Scientist: The target is the bacterial large ribosomal subunit protein uL18, with this sequence: MKSKPTTTNELRKRRHARVRATVKGTAERPRLAVFRSNRFISVQLIDDTVGKTIVASHGREFKGSQSVQARAVGSAIAKAAKAKGITAVVFDRGGYRYGGQVKVLADTAREGGLTF
The starting minibinder, our first baseline, is this: DKDYIEEKDYEDIYNMFDFFAKRAESPEGVEFQARLLASFFSRMLGVKYEVIFNALKERYAREQ

In silico complex, binder last:
Amino acid sequence: MKSKPTTTNELRKRRHARVRATVKGTAERPRLAVFRSNRFISVQLIDDTVGKTIVASHGREFKGSQSVQARAVGSAIAKAAKAKGITAVVFDRGGYRYGGQVKVLADTAREGGLTF
Amino acid sequence: DKDYIEEKDYEDIYNMFDFFAKRAESPEGVEFQARLLASFFSRMLGVKYEVIFNALKERYAREQ
């Protein structure tokens, strides 16, 4: 409970980051992080222990409906993950509701062999 | 490839960068995201890689 030496930078980080638990990935079970915008959906598999992205999947250059993109991205991320020997991931829906395109992406990634 | 970012594209570039970079816990992780996303948006938007990369670096510096 005794705090480490506190600097202005550490106080800022604490306030910014510490309200709730976050999903964390590792090299063995990386975080499948989902980002959505009005034009596209994108994912990364992230090893949070070293702050590096292991693989990322871009939609089909952001053409087609978001449902089409979600399927393409889910399939592509599953394939890229398997090429690196990764099958288990931790799903991070990024604060988006689990439904619609996020669910399509997740279902497709599972069909491609990812477990989460 | 264009040597400028169209005004309508800044929101997507910055929102995606902020989304992934805010969970990077080190300057190295932030830089990795900047390089990854600059490559991605360069291909998607037809903008030179360095133009996007420099914009992301400047955004990060301003928001420190």
Every structure and every binding effect we discuss is computed by structure-based prediction, not measured. First candidate: F41Y, on the binder's helix 2. Does it make the binder bind the target better?

Colleague: No, it is predicted to bind much worse, so the baseline stays. In the baseline, the binder's F41 rests its ring against the target's F40. With tyrosine, the model no longer settles on a trustworthy pose, so Y41's new contacts can't be read. The one chemical difference is an added hydroxyl, which may sit poorly beside a greasy phenylalanine.

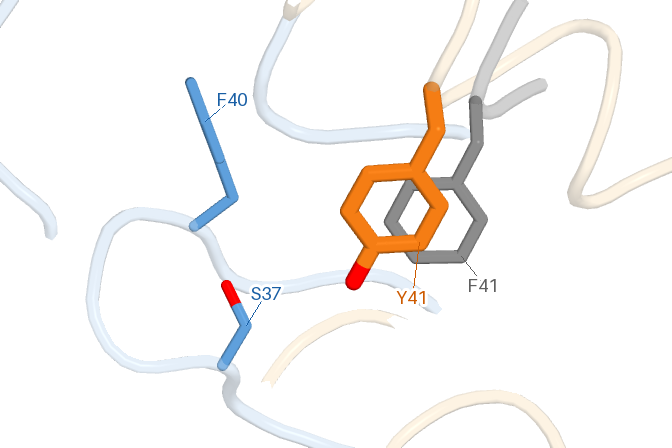
Close-up of F41Y, with the old side chain in gray, the new one in orange and target residues S37 and F40 in blue. These views use one predicted model apiece and draw its polar contacts as dashes; some don't hold up in repeat predictions, and the text doesn't count them.

Scientist: Next is M16E, on helix 1. Would that be a gain or a loss for binding?

Colleague: A loss, and a large one by prediction. The baseline is unchanged. M16 lies against two aromatic target residues, F35 and F40. The glutamate variant has no reliable predicted pose, so we only know what is at stake, not what replaces it. The likely reason is charge: a carboxylate gains little from two phenyl rings that suit a greasy methionine.

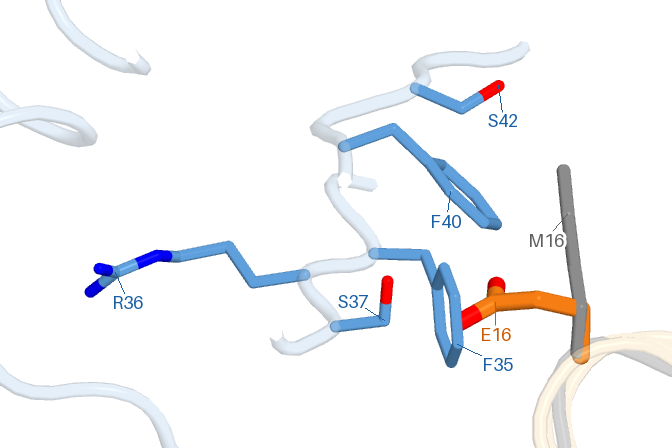
Close-up of M16E, the variant laid onto the earlier design's pose, with target residues F35, R36, S37, F40 and S42.

Scientist: Now L36V, on helix 2. Assuming it were built, would it beat the baseline?

Colleague: Probably not; it is expected to fall far short, and the baseline carries on. L36 covers the target's T53 in the baseline. Valine is just as greasy but shorter, so it may fill that spot less well. That is an inference from size alone, because the prediction gives no dependable placement for V36.

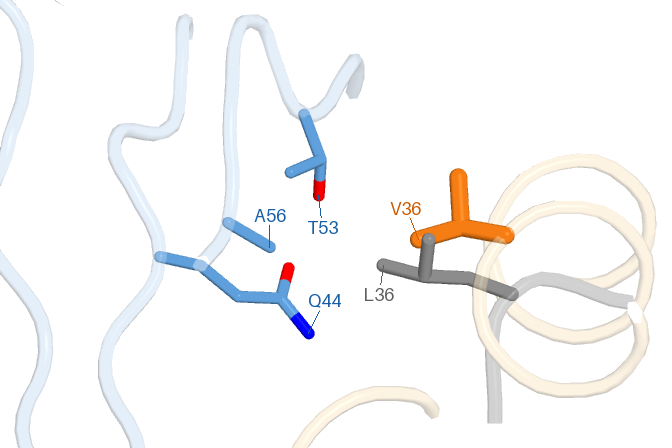
Close-up of L36V, with target residues Q44, T53 and A56.

Scientist: Back to position 41, this time with F41L. Does the binder bind better?

Colleague: No, the prediction is much weaker binding, and the baseline keeps its phenylalanine. F41 sits ring to ring with the target's F40. Leucine stays hydrophobic but has no aromatic ring, and that loss may matter here. The modelled pose is too uncertain to show where L41 ends up.

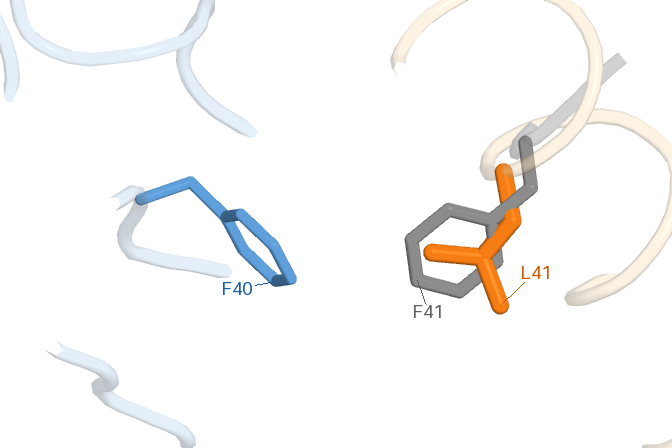
Close-up of F41L, with target residue F40.

Scientist: The next candidate has three mutations, G29H + Q33A + R43S, all on helix 2. A gain or a loss?

Colleague: A loss, again predicted to be large, so none of the three is kept. Q33 has the most to lose: in the baseline it hydrogen-bonds to the target's Q44 and T53, and alanine's side chain can't do that. G29 only grazes the target's G51, and R43 is only lightly in touch with the target's E61. Losing the Q33 hydrogen bonds is a plausible cause, but the three changes come together and the new pose is unreliable, so the blame can't be assigned.

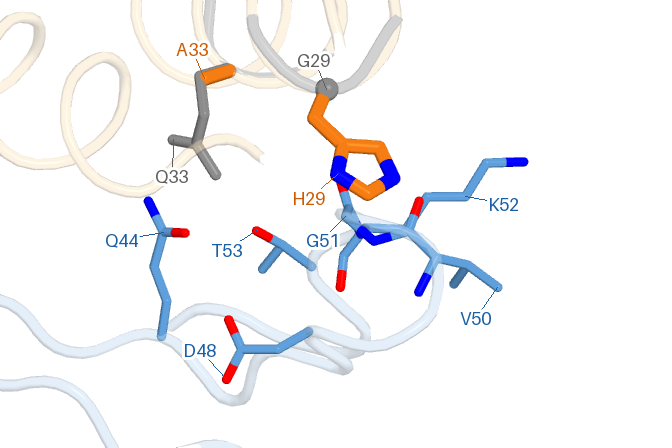
Close-up of Q33A and G29H, the variant laid onto the earlier design's pose, with target residues Q44, D48, V50, G51, K52 and T53.

Scientist: Another triple: M16R + L37A + L45I. M16 is on helix 1, the other two on helix 2. If it were built, would it beat the baseline?

Colleague: Most likely not; it is predicted to land well behind, and the baseline stands. M16 again gives up its place against the target's F35 and F40, now to a positive charge. L37 has only marginal contact with the target's Q44, and L45 only marginal contact with R39. Charge at position 16 is the natural suspect, in line with M16E, though this bundle doesn't isolate it. None of the new side chains has a pose worth reading.

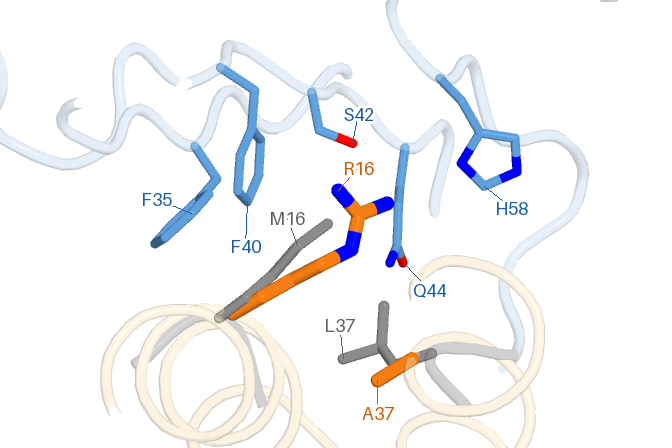
Close-up of M16R and L37A, the variant laid onto the earlier design's pose, with target residues F35, F40, S42, Q44 and H58.

Scientist: What about D12K, on helix 1? Does it improve binding?

Colleague: No, binding is predicted to drop sharply, and the baseline keeps its aspartate. D12 forms a salt bridge with the target's R39 and also touches its F40. Lysine reverses the charge, so attraction to R39 would probably become repulsion. No confident arrangement emerges for K12, so that remains an inference.

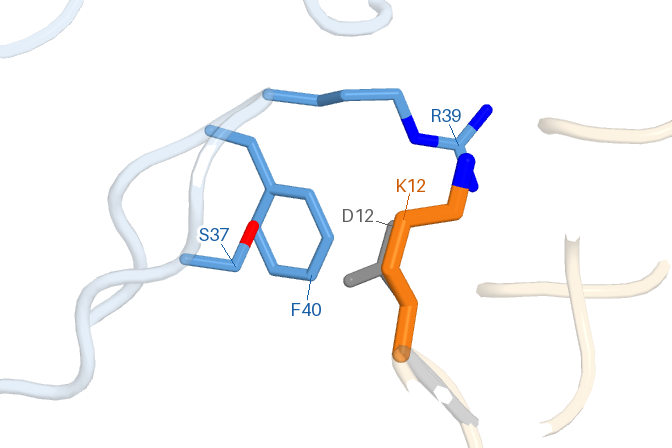
Close-up of D12K, the variant laid onto the earlier design's pose, with target residues S37, R39 and F40.

Scientist: F19W, also on helix 1: a gain or a loss?

Colleague: A loss by prediction, plain but not as severe as the earlier ones. The baseline doesn't change. F19 nestles against the target's V34, F35 and G94. Tryptophan is aromatic too, but bulkier, and may not fit the space that phenylalanine fills. The variant's own contacts are too uncertain to confirm it.

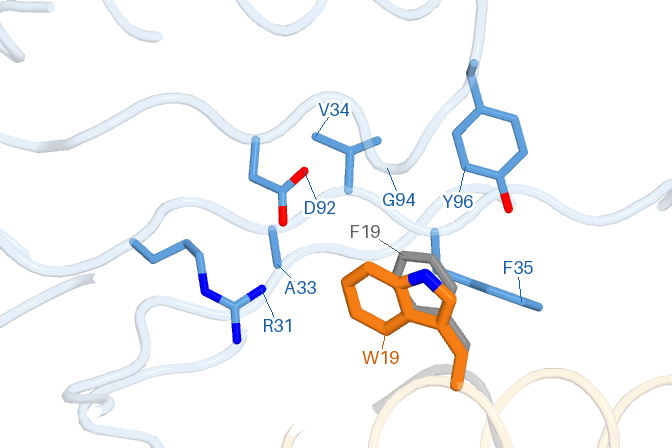
Close-up of F19W, the variant laid onto the earlier design's pose, with target residues R31, A33, V34, F35, D92, G94 and Y96.

Scientist: Then F20V + F41G + R43A, with F20 on helix 1 and the others on helix 2. Would this candidate outdo the baseline?

Colleague: Probably not; the model puts it far behind, so nothing carries forward. F20 touches the target's F35, Q44 and I46, while F41 meets the target's F40. Valine is smaller than phenylalanine and glycine has no side chain to offer, so hydrophobic contact is probably lost at both places. R43 has only a faint contact with the target's E61. The pose is unreliable, and the separate contributions can't be untangled.

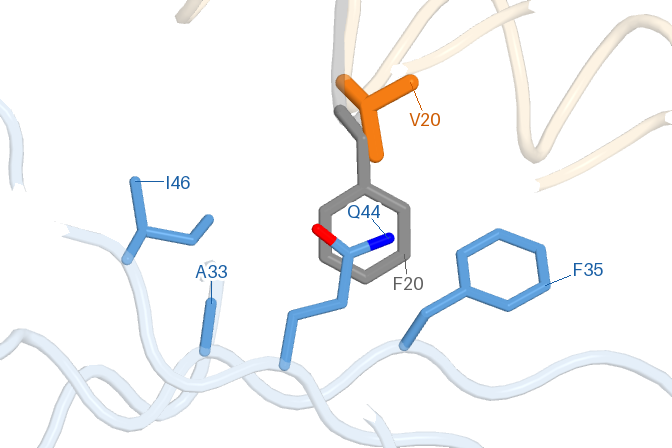
Close-up of F20V, the variant laid onto the earlier design's pose, with target residues A33, F35, Q44 and I46.

Scientist: Let's take position 20 alone, with F20Y. Does it help?

Colleague: No, it is predicted to bind much worse, and F20 stays in the baseline. The phenylalanine lies among the target's F35, Q44 and I46. Tyrosine keeps the ring and adds a polar hydroxyl, which may be costly in a mostly greasy spot. Nothing firmer can be said, since Y20 has no trustworthy predicted position.

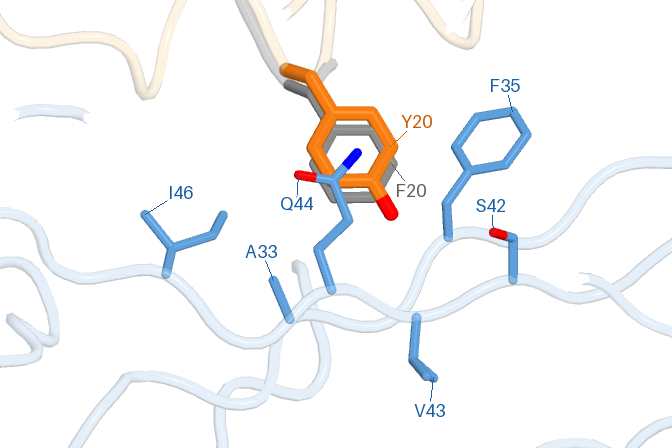
Close-up of F20Y, the variant laid onto the earlier design's pose, with target residues A33, F35, S42, V43, Q44 and I46.

Scientist: Now three on helix 2: F32Y + F41I + L45G. Gain or loss?

Colleague: A loss, predicted to be large; the baseline is still the starting design. F32 leans on the target's T53, F41 on the target's F40, and L45 has slight contact with R39. Isoleucine at 41 removes an aromatic ring, as leucine did, so that swap may contribute. The bundle can't show how much, or what F32Y does by itself, and the model offers no firm pose.

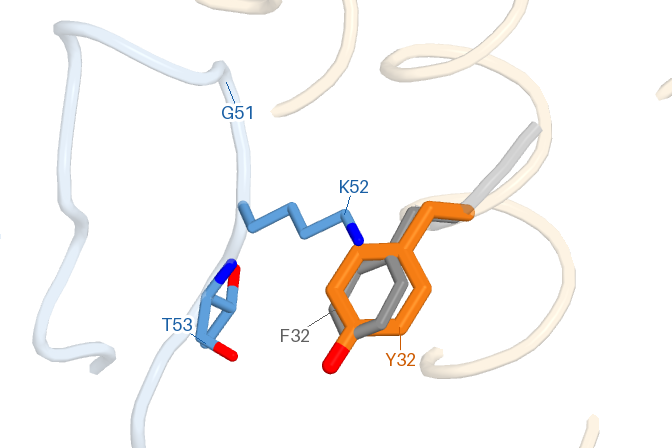
Close-up of F32Y, the variant laid onto the earlier design's pose, with target residues G51, K52 and T53.

Scientist: Position 32 by itself, then: F32E. If it were built, would it beat the baseline?

Colleague: Most likely, yes; it is predicted to bind better, and F32E becomes part of the new baseline. The phenylalanine's packing against the target's T53 gives way to only light contact with G51, K52 and T53. An acid near the basic K52 may be more at home than an exposed greasy ring. Elsewhere, the binder's R23 gains a hydrogen bond to the backbone of the target's V23 and a salt bridge with D48, while F19 loses its contact with G94. The contacts don't show which of these shifts matters most.

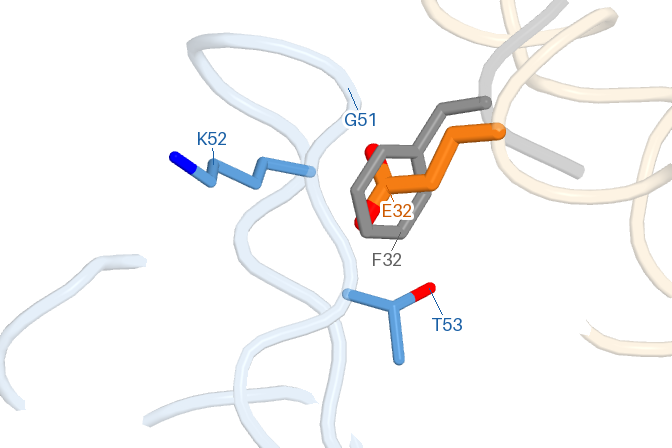
Close-up of F32E, with target residues G51, K52 and T53.

Scientist: On that new baseline, try N15I + R23T + Q33S. The first two are on helix 1, the last on helix 2. Is binding better?

Colleague: No, much worse by prediction, so the F32E design remains the baseline. R23 has a lot to give up: its salt bridge with the target's D48 and its hydrogen bond to V23's backbone, although it also sits uncomfortably near the positive R31. Threonine has no charge to pair with D48. Q33 hydrogen-bonds to the target's Q44 and T53, and N15 rests on F35. Losing R23's charge is a reasonable suspect, but three mutations and an unsettled pose leave it unproven.

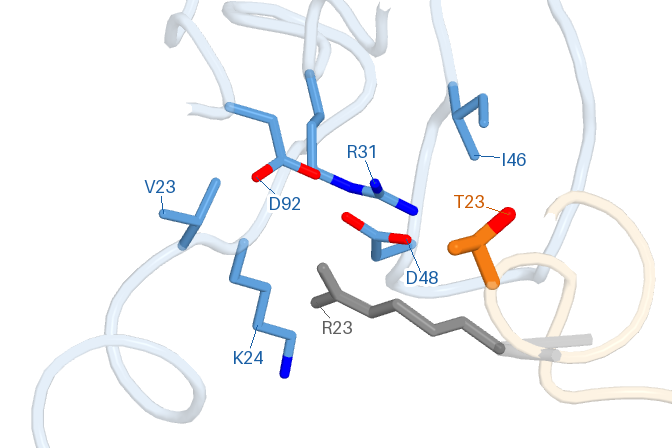
Close-up of R23T, the variant laid onto the earlier design's pose, with target residues V23, K24, R31, I46, D48 and D92.

Scientist: Next, F19L + L37F + F40I, with F19 on helix 1 and the other two on helix 2. A gain or a loss?

Colleague: A loss, and a heavy one in the prediction; the baseline holds. F19 contacts the target's V34 and F35, and the binder's F40 contacts the target's F40 and H58. Both give up an aromatic ring, which may weaken those contacts. L37, only lightly in touch with Q44 and H58, becomes bulkier. Any of the three could be responsible, and the new pose is too doubtful to help.

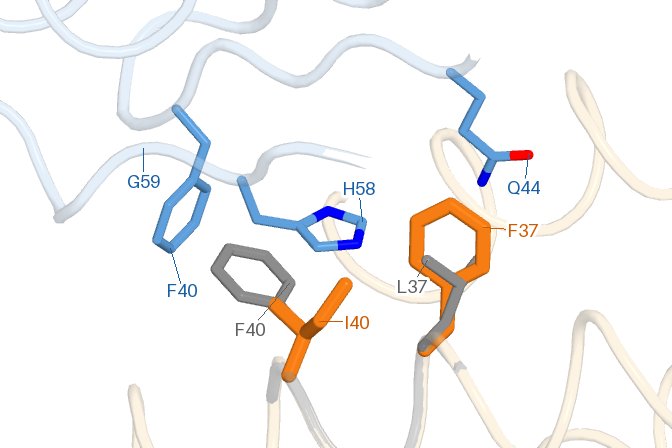
Close-up of F40I and L37F, the variant laid onto the earlier design's pose, with target residues F40, Q44, H58 and G59.

Scientist: And E32D + L36M + L45I, all on helix 2? Would that candidate, if built, come out ahead?

Colleague: Probably not; it is predicted to be far weaker, and E32 stays in the baseline. Aspartate keeps the negative charge of E32 on a shorter side chain, so it may reach less well toward G51, K52 and T53. L36 covers the target's T53, and methionine changes its shape there. L45 has only a slight contact with R39. These changes look mild, and neither the contacts nor the uncertain pose explains so large a drop.

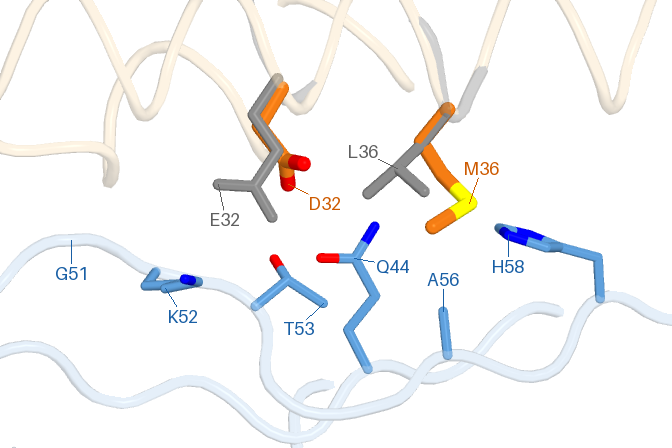
Close-up of E32D and L36M, the variant laid onto the earlier design's pose, with target residues Q44, G51, K52, T53, A56 and H58.

Scientist: The next candidate is D1E + F40Q + F41Y: the first in the loop at the start of the chain, the others on helix 2. Does it bind better?

Colleague: Yes, binding is predicted to go up by a wide margin, and all three mutations enter the baseline. The binder's F40 touched the target's F40 and H58; Q40 keeps only H58. F41 used to meet the target's F40, whereas Y41 now packs against H58 and hydrogen-bonds to it. So this patch trades greasy contact for a more polar partnership with a histidine, which probably helps. Around it, D9 gains a salt bridge with the target's R60, M16 reaches H58 and F19 regains G94. In exchange, N15 loses F35, R23 loses its packing on R31 and M44 loses F40. Position 1 has no steady contact before or after.

Scientist: But F41Y alone did badly.

Colleague: It did, on the starting design, which had neither Q40 nor E32. Tyrosine may need those neighbours, but no candidate separates the effects.

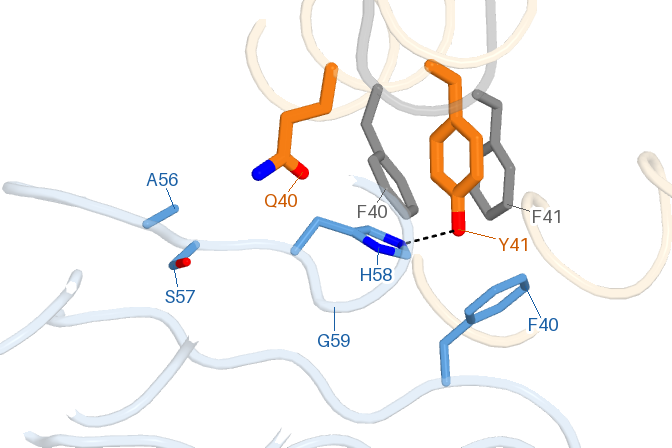
Close-up of F40Q and F41Y, with target residues F40, A56, S57, H58 and G59.

Scientist: With the baseline changed that much, F20Y is worth asking about again. Gain or loss?

Colleague: A loss, once more predicted to be large, so F20 stays. It still lies against the target's F35, Q44 and I46, and the same inference applies: a hydroxyl is probably unwelcome there. Y20 again has no dependable pose.

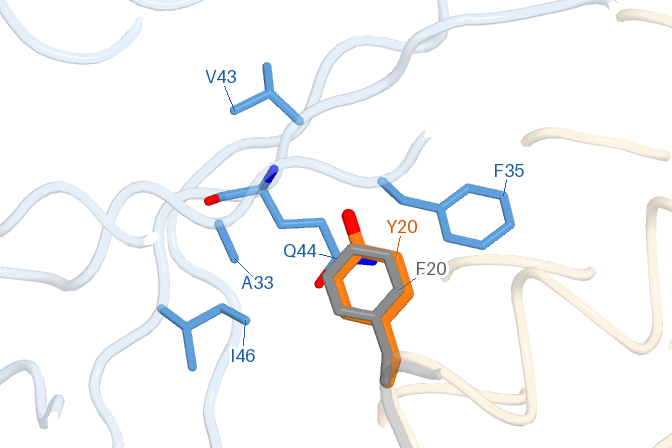
Close-up of F20Y, the variant laid onto the earlier design's pose, with target residues A33, F35, V43, Q44 and I46.

Scientist: So which design finishes as the overall best?

Colleague: The one carrying D1E, F32E, F40Q and F41Y. It is predicted to bind far better than the start, with a confident modelled interface, though whether it really binds is unknown. Its sequence is: EKDYIEEKDYEDIYNMFDFFAKRAESPEGVEEQARLLASQYSRMLGVKYEVIFNALKERYAREQ

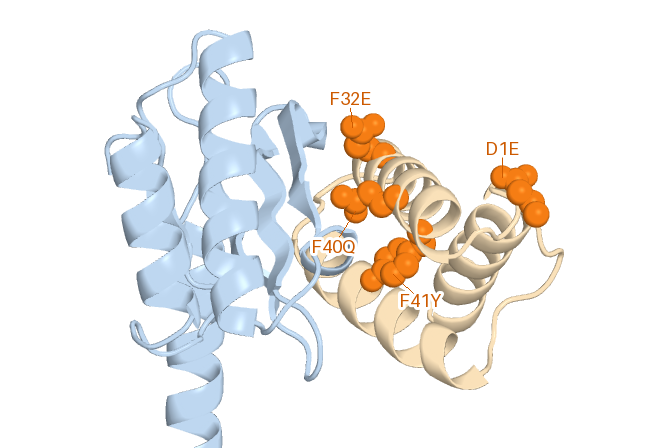
The whole final complex, with the target in pale blue, the binder in pale orange and the side chains that differ from the start as orange spheres.

Scientist: What does this target want from a binder, then?

Colleague: On helix 1, the predictions favor phenylalanine at 19 and 20, against the target's V34, F35, Q44, I46 and G94. Tryptophan at 19 and tyrosine at 20 both lose when tried alone, the latter on two baselines. Position 16 wants an uncharged, greasy side chain such as methionine, facing F35 and H58: glutamate fails alone, and arginine fails in a bundle. Position 12 wants an acid for R39, and lysine there is a clear thing to avoid. D9 with R60, and E25 with K24, follow the same charge logic but are never tested.

On helix 2, leucine at 36 is favored over the shorter valine, covering Q44, T53 and A56. Glutamate beats phenylalanine at 32, near K52. Glutamine at 40 and tyrosine at 41 suit H58 as a pair, but their separate shares are unknown, and tyrosine at 41 shouldn't be assumed to work without its new neighbours.

Keeping R23, for the target's D92 and V23's backbone, and Q33, for Q44 and T53, looks sensible, but with less certainty, because their replacements fail only in bundles. Broadly, the predictions favor snug aromatic rings around F35, acids facing the target's arginines, and polar side chains that can partner H58. They warn against charge at position 16, and against even a small added hydroxyl at position 20.